The starting design is a 114-residue nanobody set against a helix and a neighbouring strand of the bacterial large ribosomal subunit protein bL28. All structures and effects described here come from computation, not experiment.

Target sequence: MAQVCEFTGIRPLKGNQVSHANNKTRTRQNPNMRSKRFFIPELNRTVRVRVTSNAMRTIDKLGGFSQALLRGNSKNFSHKLQLLRKALQN

Starting nanobody: QVQLVESGGGLVQAGGSLRLSCAASGSTSGAIFEGWYRQAPGKQRELVAAILINGSIDYADSVKGRFTLSRDNAKNTVYLQMNSLKPEDTAVYYCNVLLDTDYWGQGTQVTVSS

Structure prediction before any mutation:
């Protein structure tokens, strides 16, 4: 499910999509969805995570990616983030 | 790049056993997790079993006691031993390794007939 924010679970909405000329397949976009790299000091690892701009602001507000995994609403996380959270809670 | 090659799927009667293998064609050293997901028709992909970077193994409740995940470091291969198989275990099983990003196998079909 490539077009869902892994942190917030926000699904693609057509309101922000820009149609491709002469292409009948529409790409779904949530606002400013990006693949971002996050360093996890506790694991000494970097991961790539697909997130919206809103998720980035929330992650920063929570004190960085590791804290966001521990303090965020895990029911909205992708399976990858749920496993990362579990690895951090050890 | 890492390529994952699954094997060991097939058709088996309820109560039977299968062993799935996932051989990696590149270094998986330092993986955050490696293991198996499955997806039955009409259902979302779900975790079956994973080895986490801290060494612990996480199993889905539905497979605990029946499935065993193990790793052969010399062969760079992860195994899923599936015993006491039930029709509910019928699914495509996907090998997954998380390094900096996800790597997935193409999937292997497991069909359990009653």
């Amino acid at each position: 499910m490539a077009q869902v924010c892994e942190f917030t679970g926000i699904r693609p909405l057509k309101g922000n999509q820009v149609s491709h000329a002469n292409n009948k397949t529409r790409t779904r976009q949530n606002p400013n969805m990006r693949s971002k790299r996050f360093f996890i000091p506790e694991l000494n690892r970097t991961v790539r995570v697909r997130v919206t701009s809103n998720a980035m602001r929330t992650i920063d507000k929570l004190g960085g990616f590791s804290q966001a995994l521990l303090r965020g609403n895990s029911k909205n996380f992708s399976h990858k983030l749920q496993l990362l959270r579990k690895a951090l809670q050890n | 790049q890492v390529q994952l090659v699954e094997s060991g799927g097939g058709l088996v009667q309820a109560g039977g056993s299968l062993r799935l293998s996932c051989a990696a064609s590149g270094s998986t050293s330092g993986a955050i997790f490696e293991g198996w997901y499955r997806q039955a028709p009409g259902k979302q992909r779900e975790l079956v079993a994973a080895i986490l970077i801290n060494g612990s193994i996480d199993y889905a409740d539905s497979v605990k006691g029946r499935f065993t995940l193990s790793r052969d470091n010399a062969k760079n291969t992860v195994y899923l031993q599936m015993n006491s198989l039930k029709p509910e275990d019928t699914a495509v099983y996907y090998c997954n390794v998380l390094l900096d990003t996800d790597y997935w196998g193409q999937g292997t079909q497991v069909t359990v007939s009653s």

Numbering is sequential along each chain and follows no antibody scheme. The nanobody's Ile32 and Phe33 (CDR1), Leu52 (CDR2) and Leu98 (CDR3) cover a hydrophobic patch around target Leu83 and Leu84. Its Asp58 and Asp102 form salt bridges with target Lys86 and Lys80 respectively, while Gly30 and Asp100 hydrogen-bond to the target strand. This design is the current lead until a variant improves on it.

## Variant 1: G30S and F33H

With G30S and F33H in place, predicted binding falls. In the lead, the Gly30 backbone hydrogen-bonds to target Arg45, and Phe33 rests against target Lys80 and Leu83. The variant has no reliable placement. Polar histidine may suit that patch poorly, but either mutation could be responsible.

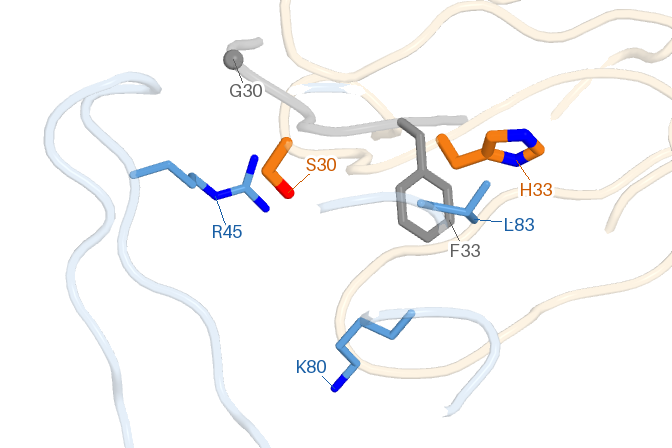
G30S and F33H near target Arg45, Lys80 and Leu83, with old side chains gray, new ones orange and target residues blue. The close-ups each come from a single predicted structure, whose polar contacts are dashed; the text goes by what most predictions agree on, which may be fewer bonds.

## Variant 2: L52M and D58H

Introduced into the current lead, L52M and D58H produce a large loss in predicted binding. Both original CDR2 residues touch target Lys86, and Leu52 also meets target Leu83. The new arrangement is uncertain, but histidine lacks the negative charge that Asp58 brings to its salt bridge.

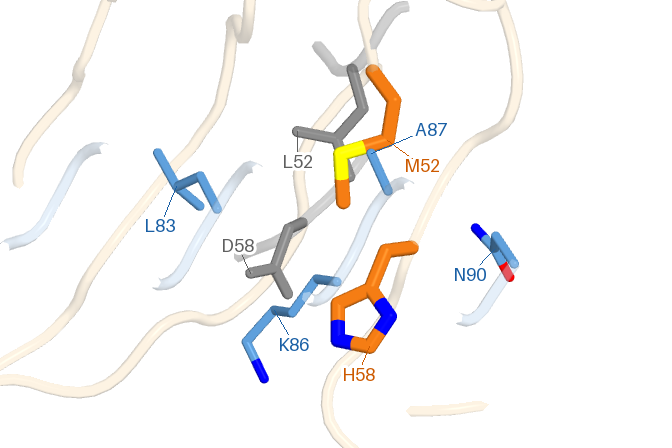
L52M and D58H beside target Leu83 and Lys86.

## Variant 3: F33Y and I53L

Our model estimates that F33Y and I53L leave binding about the same. Tyr33 keeps phenylalanine's contacts with target Lys80 and Leu83, while Leu53 in CDR2 retains target Arg45 and adds Leu43. These conservative swaps seem tolerated but are not carried forward.

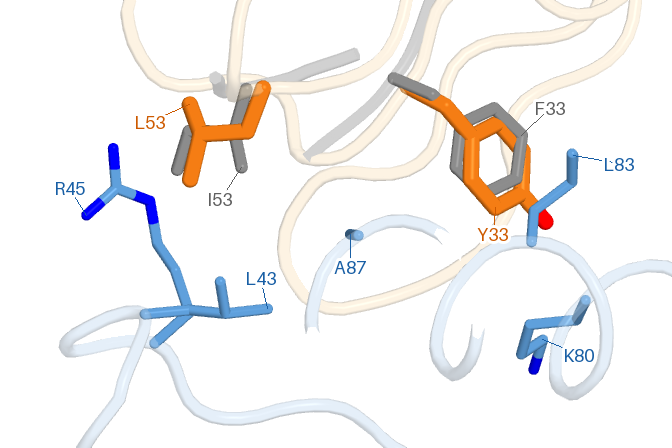
F33Y and I53L with target Leu43, Arg45, Lys80 and Leu83.

## Variant 4: I32Y, L99F and D100L

The computed effect of I32Y, L99F and D100L is unfavorable for binding. The nanobody shifts, and its residue 32 trades target Arg45 and Leu84 for Val47. In CDR3, Phe99 loses leucine's faint strand contacts, and Leu100 only grazes target Lys80. The backbone hydrogen bonds from nanobody positions 30 and 100 disappear, probably outweighing new contacts with target His79 and Ala87.

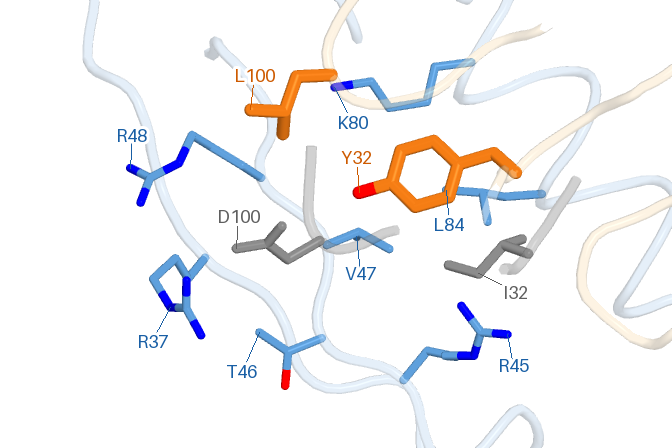
I32Y and D100L among target Arg45, Val47, Arg48, Lys80 and Leu84.

## Variant 5: F33P and D100E

With F33P and D100E, the nanobody is predicted to fall far short of the current lead. No dependable binding mode emerges. Glutamate keeps the charge of Asp100, whereas proline removes the ring lying against target Lys80 and Leu83 and constrains the backbone, making it the likelier cause.

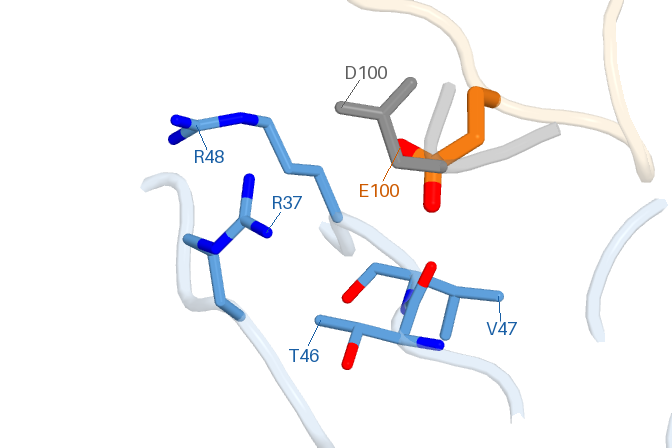
D100E near target Arg37, Thr46, Val47 and Arg48.

## Variant 6: L52F and L98P

With L52F and L98P in place, modelled binding drops sharply. In the lead, Leu52 contacts target Leu83 and Lys86, and Leu98 contacts target Lys80 and Leu84. Their replacements cannot be placed with confidence, though proline may distort CDR3.

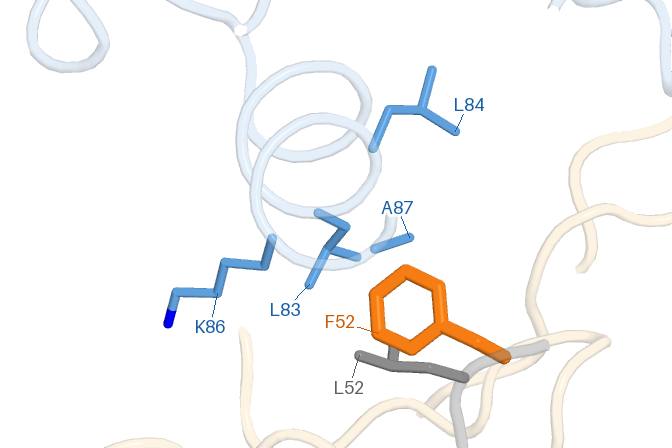
L52F beside target Leu83, Leu84, Lys86 and Ala87.

## Variant 7: N54Y and D102G

Adding N54Y and D102G produces a loss in predicted binding. In CDR2, residue 54 leaves target Asn90 to touch Leu43 and hydrogen-bond to the Glu42 backbone. In CDR3, Gly102 gives up the salt bridge to target Lys80, which may cost more than the tyrosine adds.

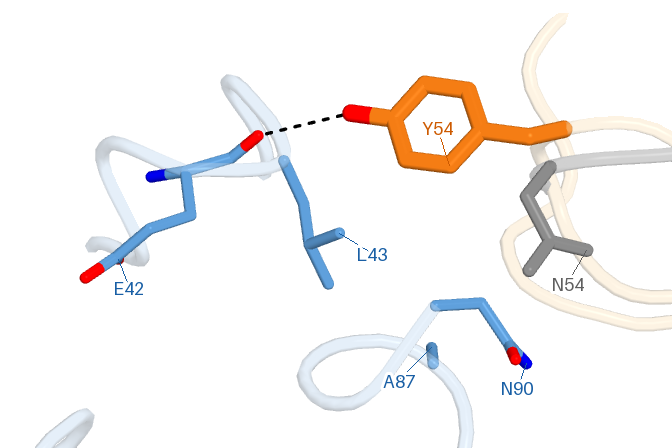
N54Y with target Glu42, Leu43, Ala87 and Asn90.

## Variant 8: F33I and D100S

By our model's estimate, F33I and D100S greatly diminish binding. The variant's position is unresolved. Isoleucine removes the aromatic face against target Leu83, and serine removes a negative charge near target Arg48. Either loss could matter.

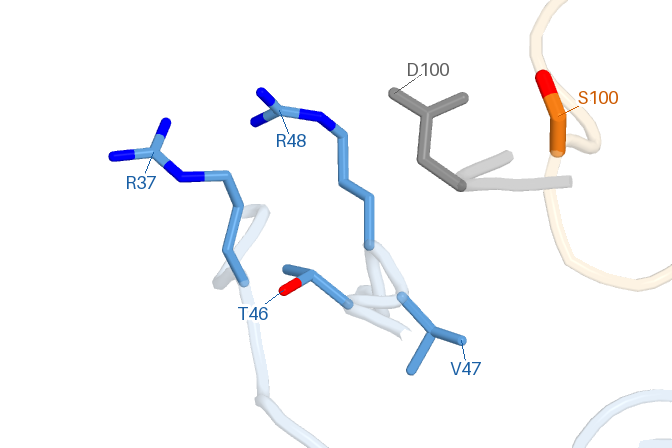
D100S near target Arg37, Thr46, Val47 and Arg48.

## Variant 9: I32K and D58T

The predicted effect of I32K and D58T is strongly unfavorable. There is no trustworthy pose, but the chemistry suggests a charge mismatch. Lysine replaces a hydrophobic side chain beside target Arg45 and Leu84, and threonine cannot keep the salt bridge to target Lys86.

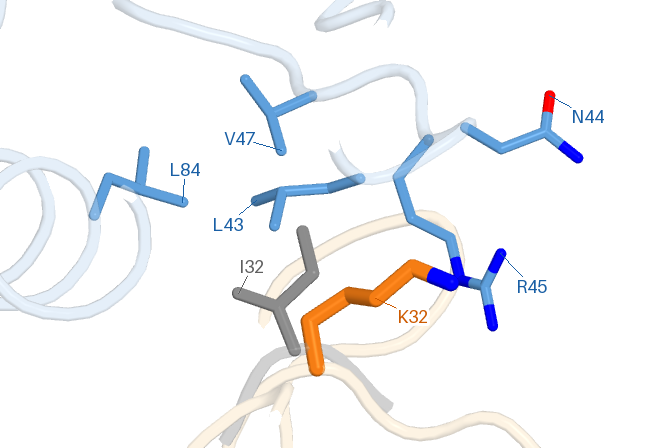
I32K, with the variant overlaid on the lead's pose, near target Leu43, Arg45 and Leu84.

## Variant 10: N54K and D100E

With N54K and D100E, the nanobody is predicted to outbind the current lead. Glu100 keeps aspartate's backbone hydrogen bond to target Arg48, lies along Thr46 and Val47, and adds salt bridges to Arg37 and Arg48. Lys54 only brushes the target around Asn90, where asparagine made contact. Glutamate's longer reach is the likelier explanation, although the mutations are not tested separately. Both enter the lead.

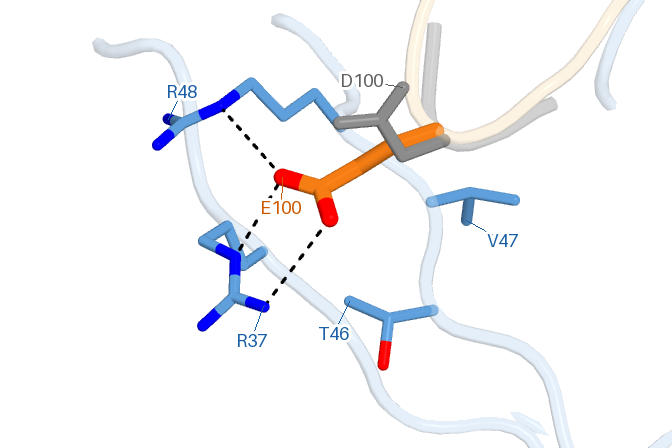
D100E alongside target Arg37, Thr46, Val47 and Arg48.

## Variant 11: I32W and L98N

With I32W and L98N in place, computed binding falls steeply. The lead's Ile32 touches target Arg45 and Leu84, and its Leu98 now touches target Val47 and Lys80. The variant finds no convincing fit, perhaps because tryptophan is too bulky or asparagine too polar.

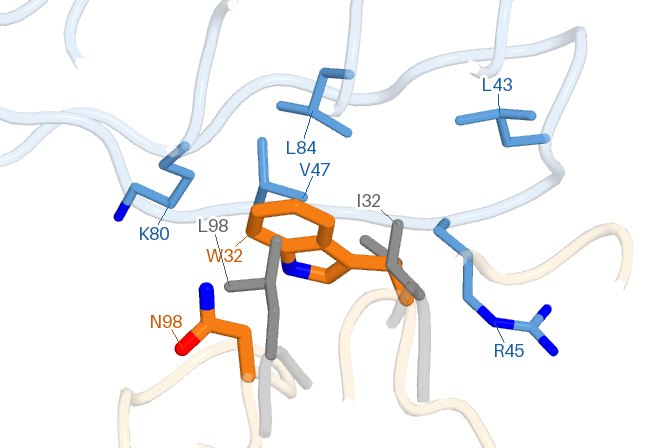
I32W and L98N among target Arg45, Val47, Lys80 and Leu84.

## Variant 12: I32Y and L99M

Introduced into the current lead, I32Y and L99M cause a large predicted loss in binding. Tyr32 keeps isoleucine's contacts, spreads further and hydrogen-bonds to the backbone of target Arg45 and Thr46. Met99, like leucine, stays marginal. However, Glu100 loses its contact with target Arg37 and its salt bridge to Arg48, suggesting that the larger ring fits at CDR3's expense.

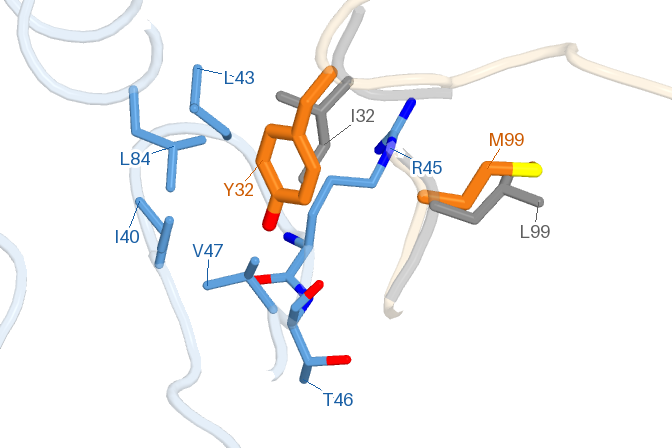
I32Y and L99M with target Ile40, Leu43, Arg45, Thr46, Val47 and Leu84.

## Variant 13: F33Y, L52F and D102E

Our model estimates that F33Y, L52F and D102E boost binding. Tyr33 stays on target Leu83, while Phe52 extends from that residue to target Lys86 and Ala87. Framework Tyr37 also reaches target Leu83. Glu102 touches target Lys80 without aspartate's salt bridge, and Glu100 loses some contact with target Arg37. Broader coverage of the helix may explain the net gain, and all three mutations are kept.

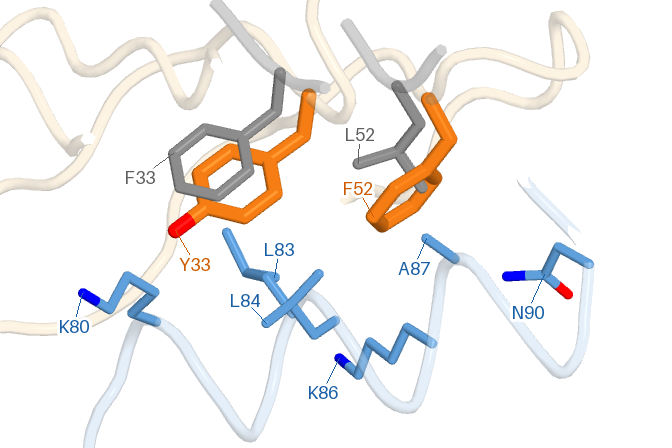
L52F and F33Y beside target Lys80, Leu83, Lys86 and Ala87.

## Variant 14: I32L, Y33E and L99E

The modelled effect of I32L, Y33E and L99E is highly unfavorable for binding. The new contacts are uncertain. Replacing the ring against target Leu83 with a charged side chain is a plausible cause, though reshaping residue 32 beside target Leu84 or charging residue 99 could contribute.

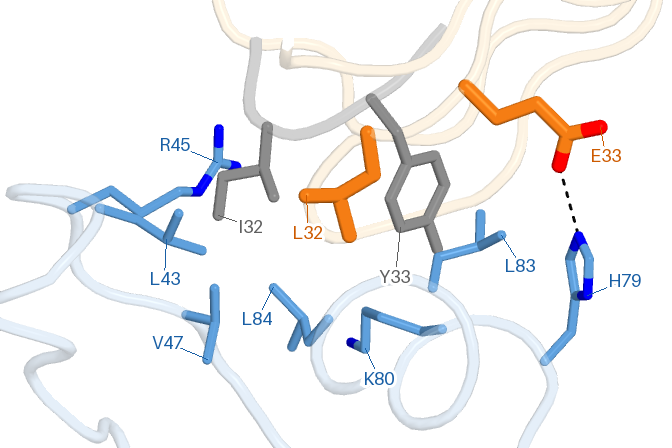
I32L and Y33E near target Arg45, Lys80, Leu83 and Leu84.

## Variant 15: Y33W and F52L

With Y33W and F52L, the nanobody is expected to bind better than the current lead. Where tyrosine met target Leu83, the larger Trp33 spans Lys80, Leu83 and Leu84, and the restored Leu52 keeps phenylalanine's partners. Nearby, Ile53 reaches target Leu43, while Lys54 and Ser56 hydrogen-bond to the target backbone at Leu88 and Asn90 respectively. The pair may let CDR2 settle closer, and it is carried forward.

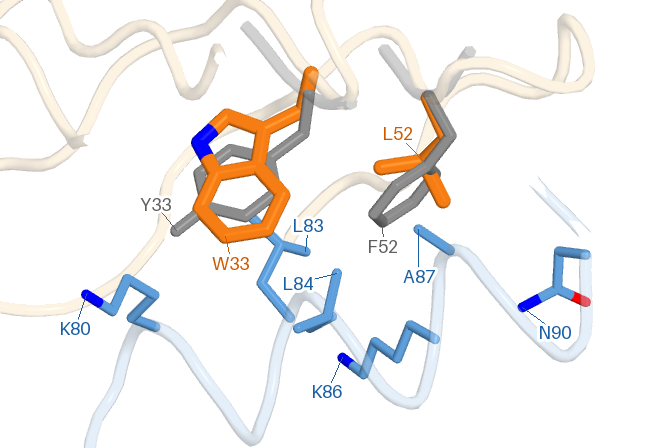
Y33W and F52L with target Lys80, Leu83, Leu84, Lys86 and Ala87.

## Variant 16: K54S and L98Y

With K54S and L98Y in place, predicted binding plunges. Short Ser54 loses lysine's hold on target Leu88 and Asn90, and its CDR2 neighbours Leu52, Ile53 and Ser56 lose contacts too. Tyr98 presses against target Val47 and Lys80, which leucine only grazed, but the loosening of CDR2 seems to dominate.

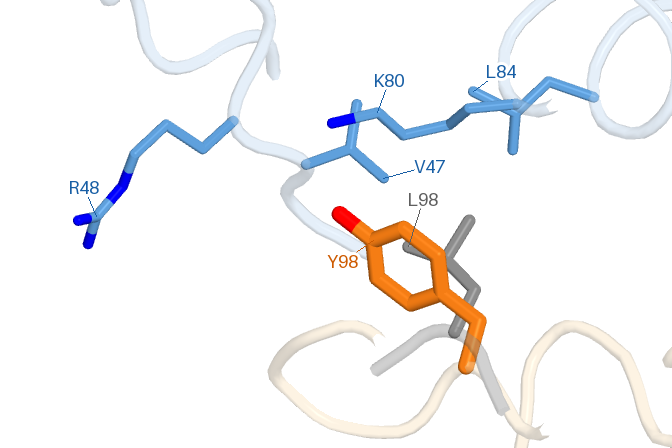
L98Y among target Val47, Arg48, Lys80 and Leu84.

## Variant 17: L98F and L99D

Introduced into the current lead, L98F and L99D lower computed binding. Phe98 firms up leucine's light contacts with target Val47, Lys80 and Leu84, and the formerly marginal position 99 gains a salt bridge to target Arg45. Despite these and other gains, Ile53 loses target Leu43 and Arg45, and Tyr37 loses target Leu83, which may tip the balance.

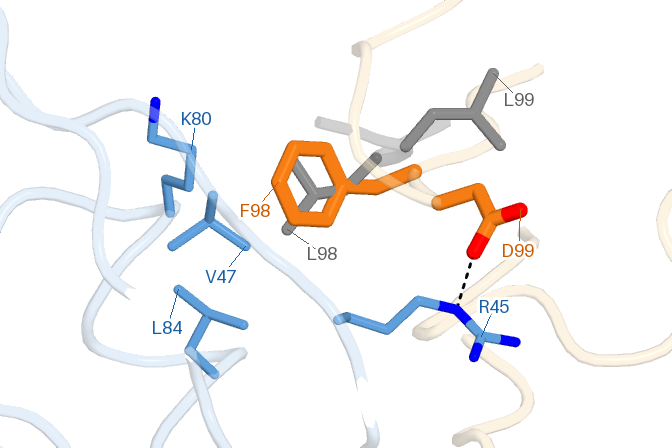
L98F and L99D beside target Arg45, Val47, Lys80 and Leu84.

## What this target wants

The best design is variant 15, predicted to bind far better than the starting nanobody. Its net mutations are F33W, N54K, D100E and D102E.

Final sequence: QVQLVESGGGLVQAGGSLRLSCAASGSTSGAIWEGWYRQAPGKQRELVAAILIKGSIDYADSVKGRFTLSRDNAKNTVYLQMNSLKPEDTAVYYCNVLLETEYWGQGTQVTVSS

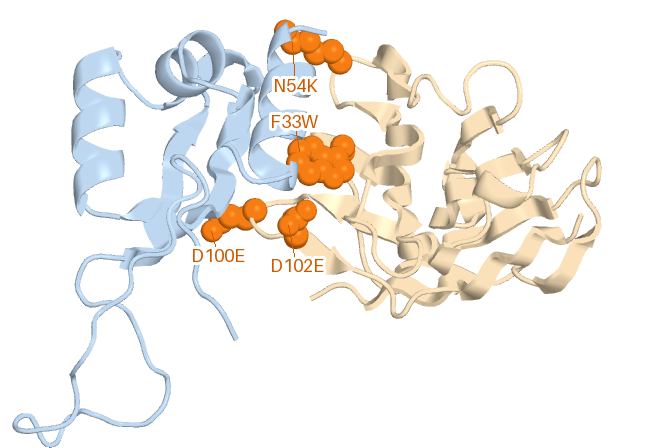
The final complex, with the target pale blue, the nanobody pale orange and side chains that differ from the start as orange spheres.

The predictions favor a hydrophobic centre over target Leu83 and Leu84. On the nanobody, that means a large aromatic at 33, isoleucine at 32 and leucine or phenylalanine at 52, supported by framework Tyr37 and Leu47. Trp33 with Leu52 is the best combination tried.

Around that centre, they favor acidic side chains facing the target's positive charges: Asp58 for target Lys86, Glu100 for target Arg37 and Arg48, and either acid at 102 for target Lys80. Lys54 and Ser56 add hydrogen bonds from CDR2 to the target backbone.

Because the mutations come in groups, individual blame is tentative. Still, the predictions argue against replacing the nanobody's Ile32 or Leu98, putting a small or strongly polar residue at 33, or removing those acids. They also disfavor extra contacts in one loop that come at the cost of another loop's grip.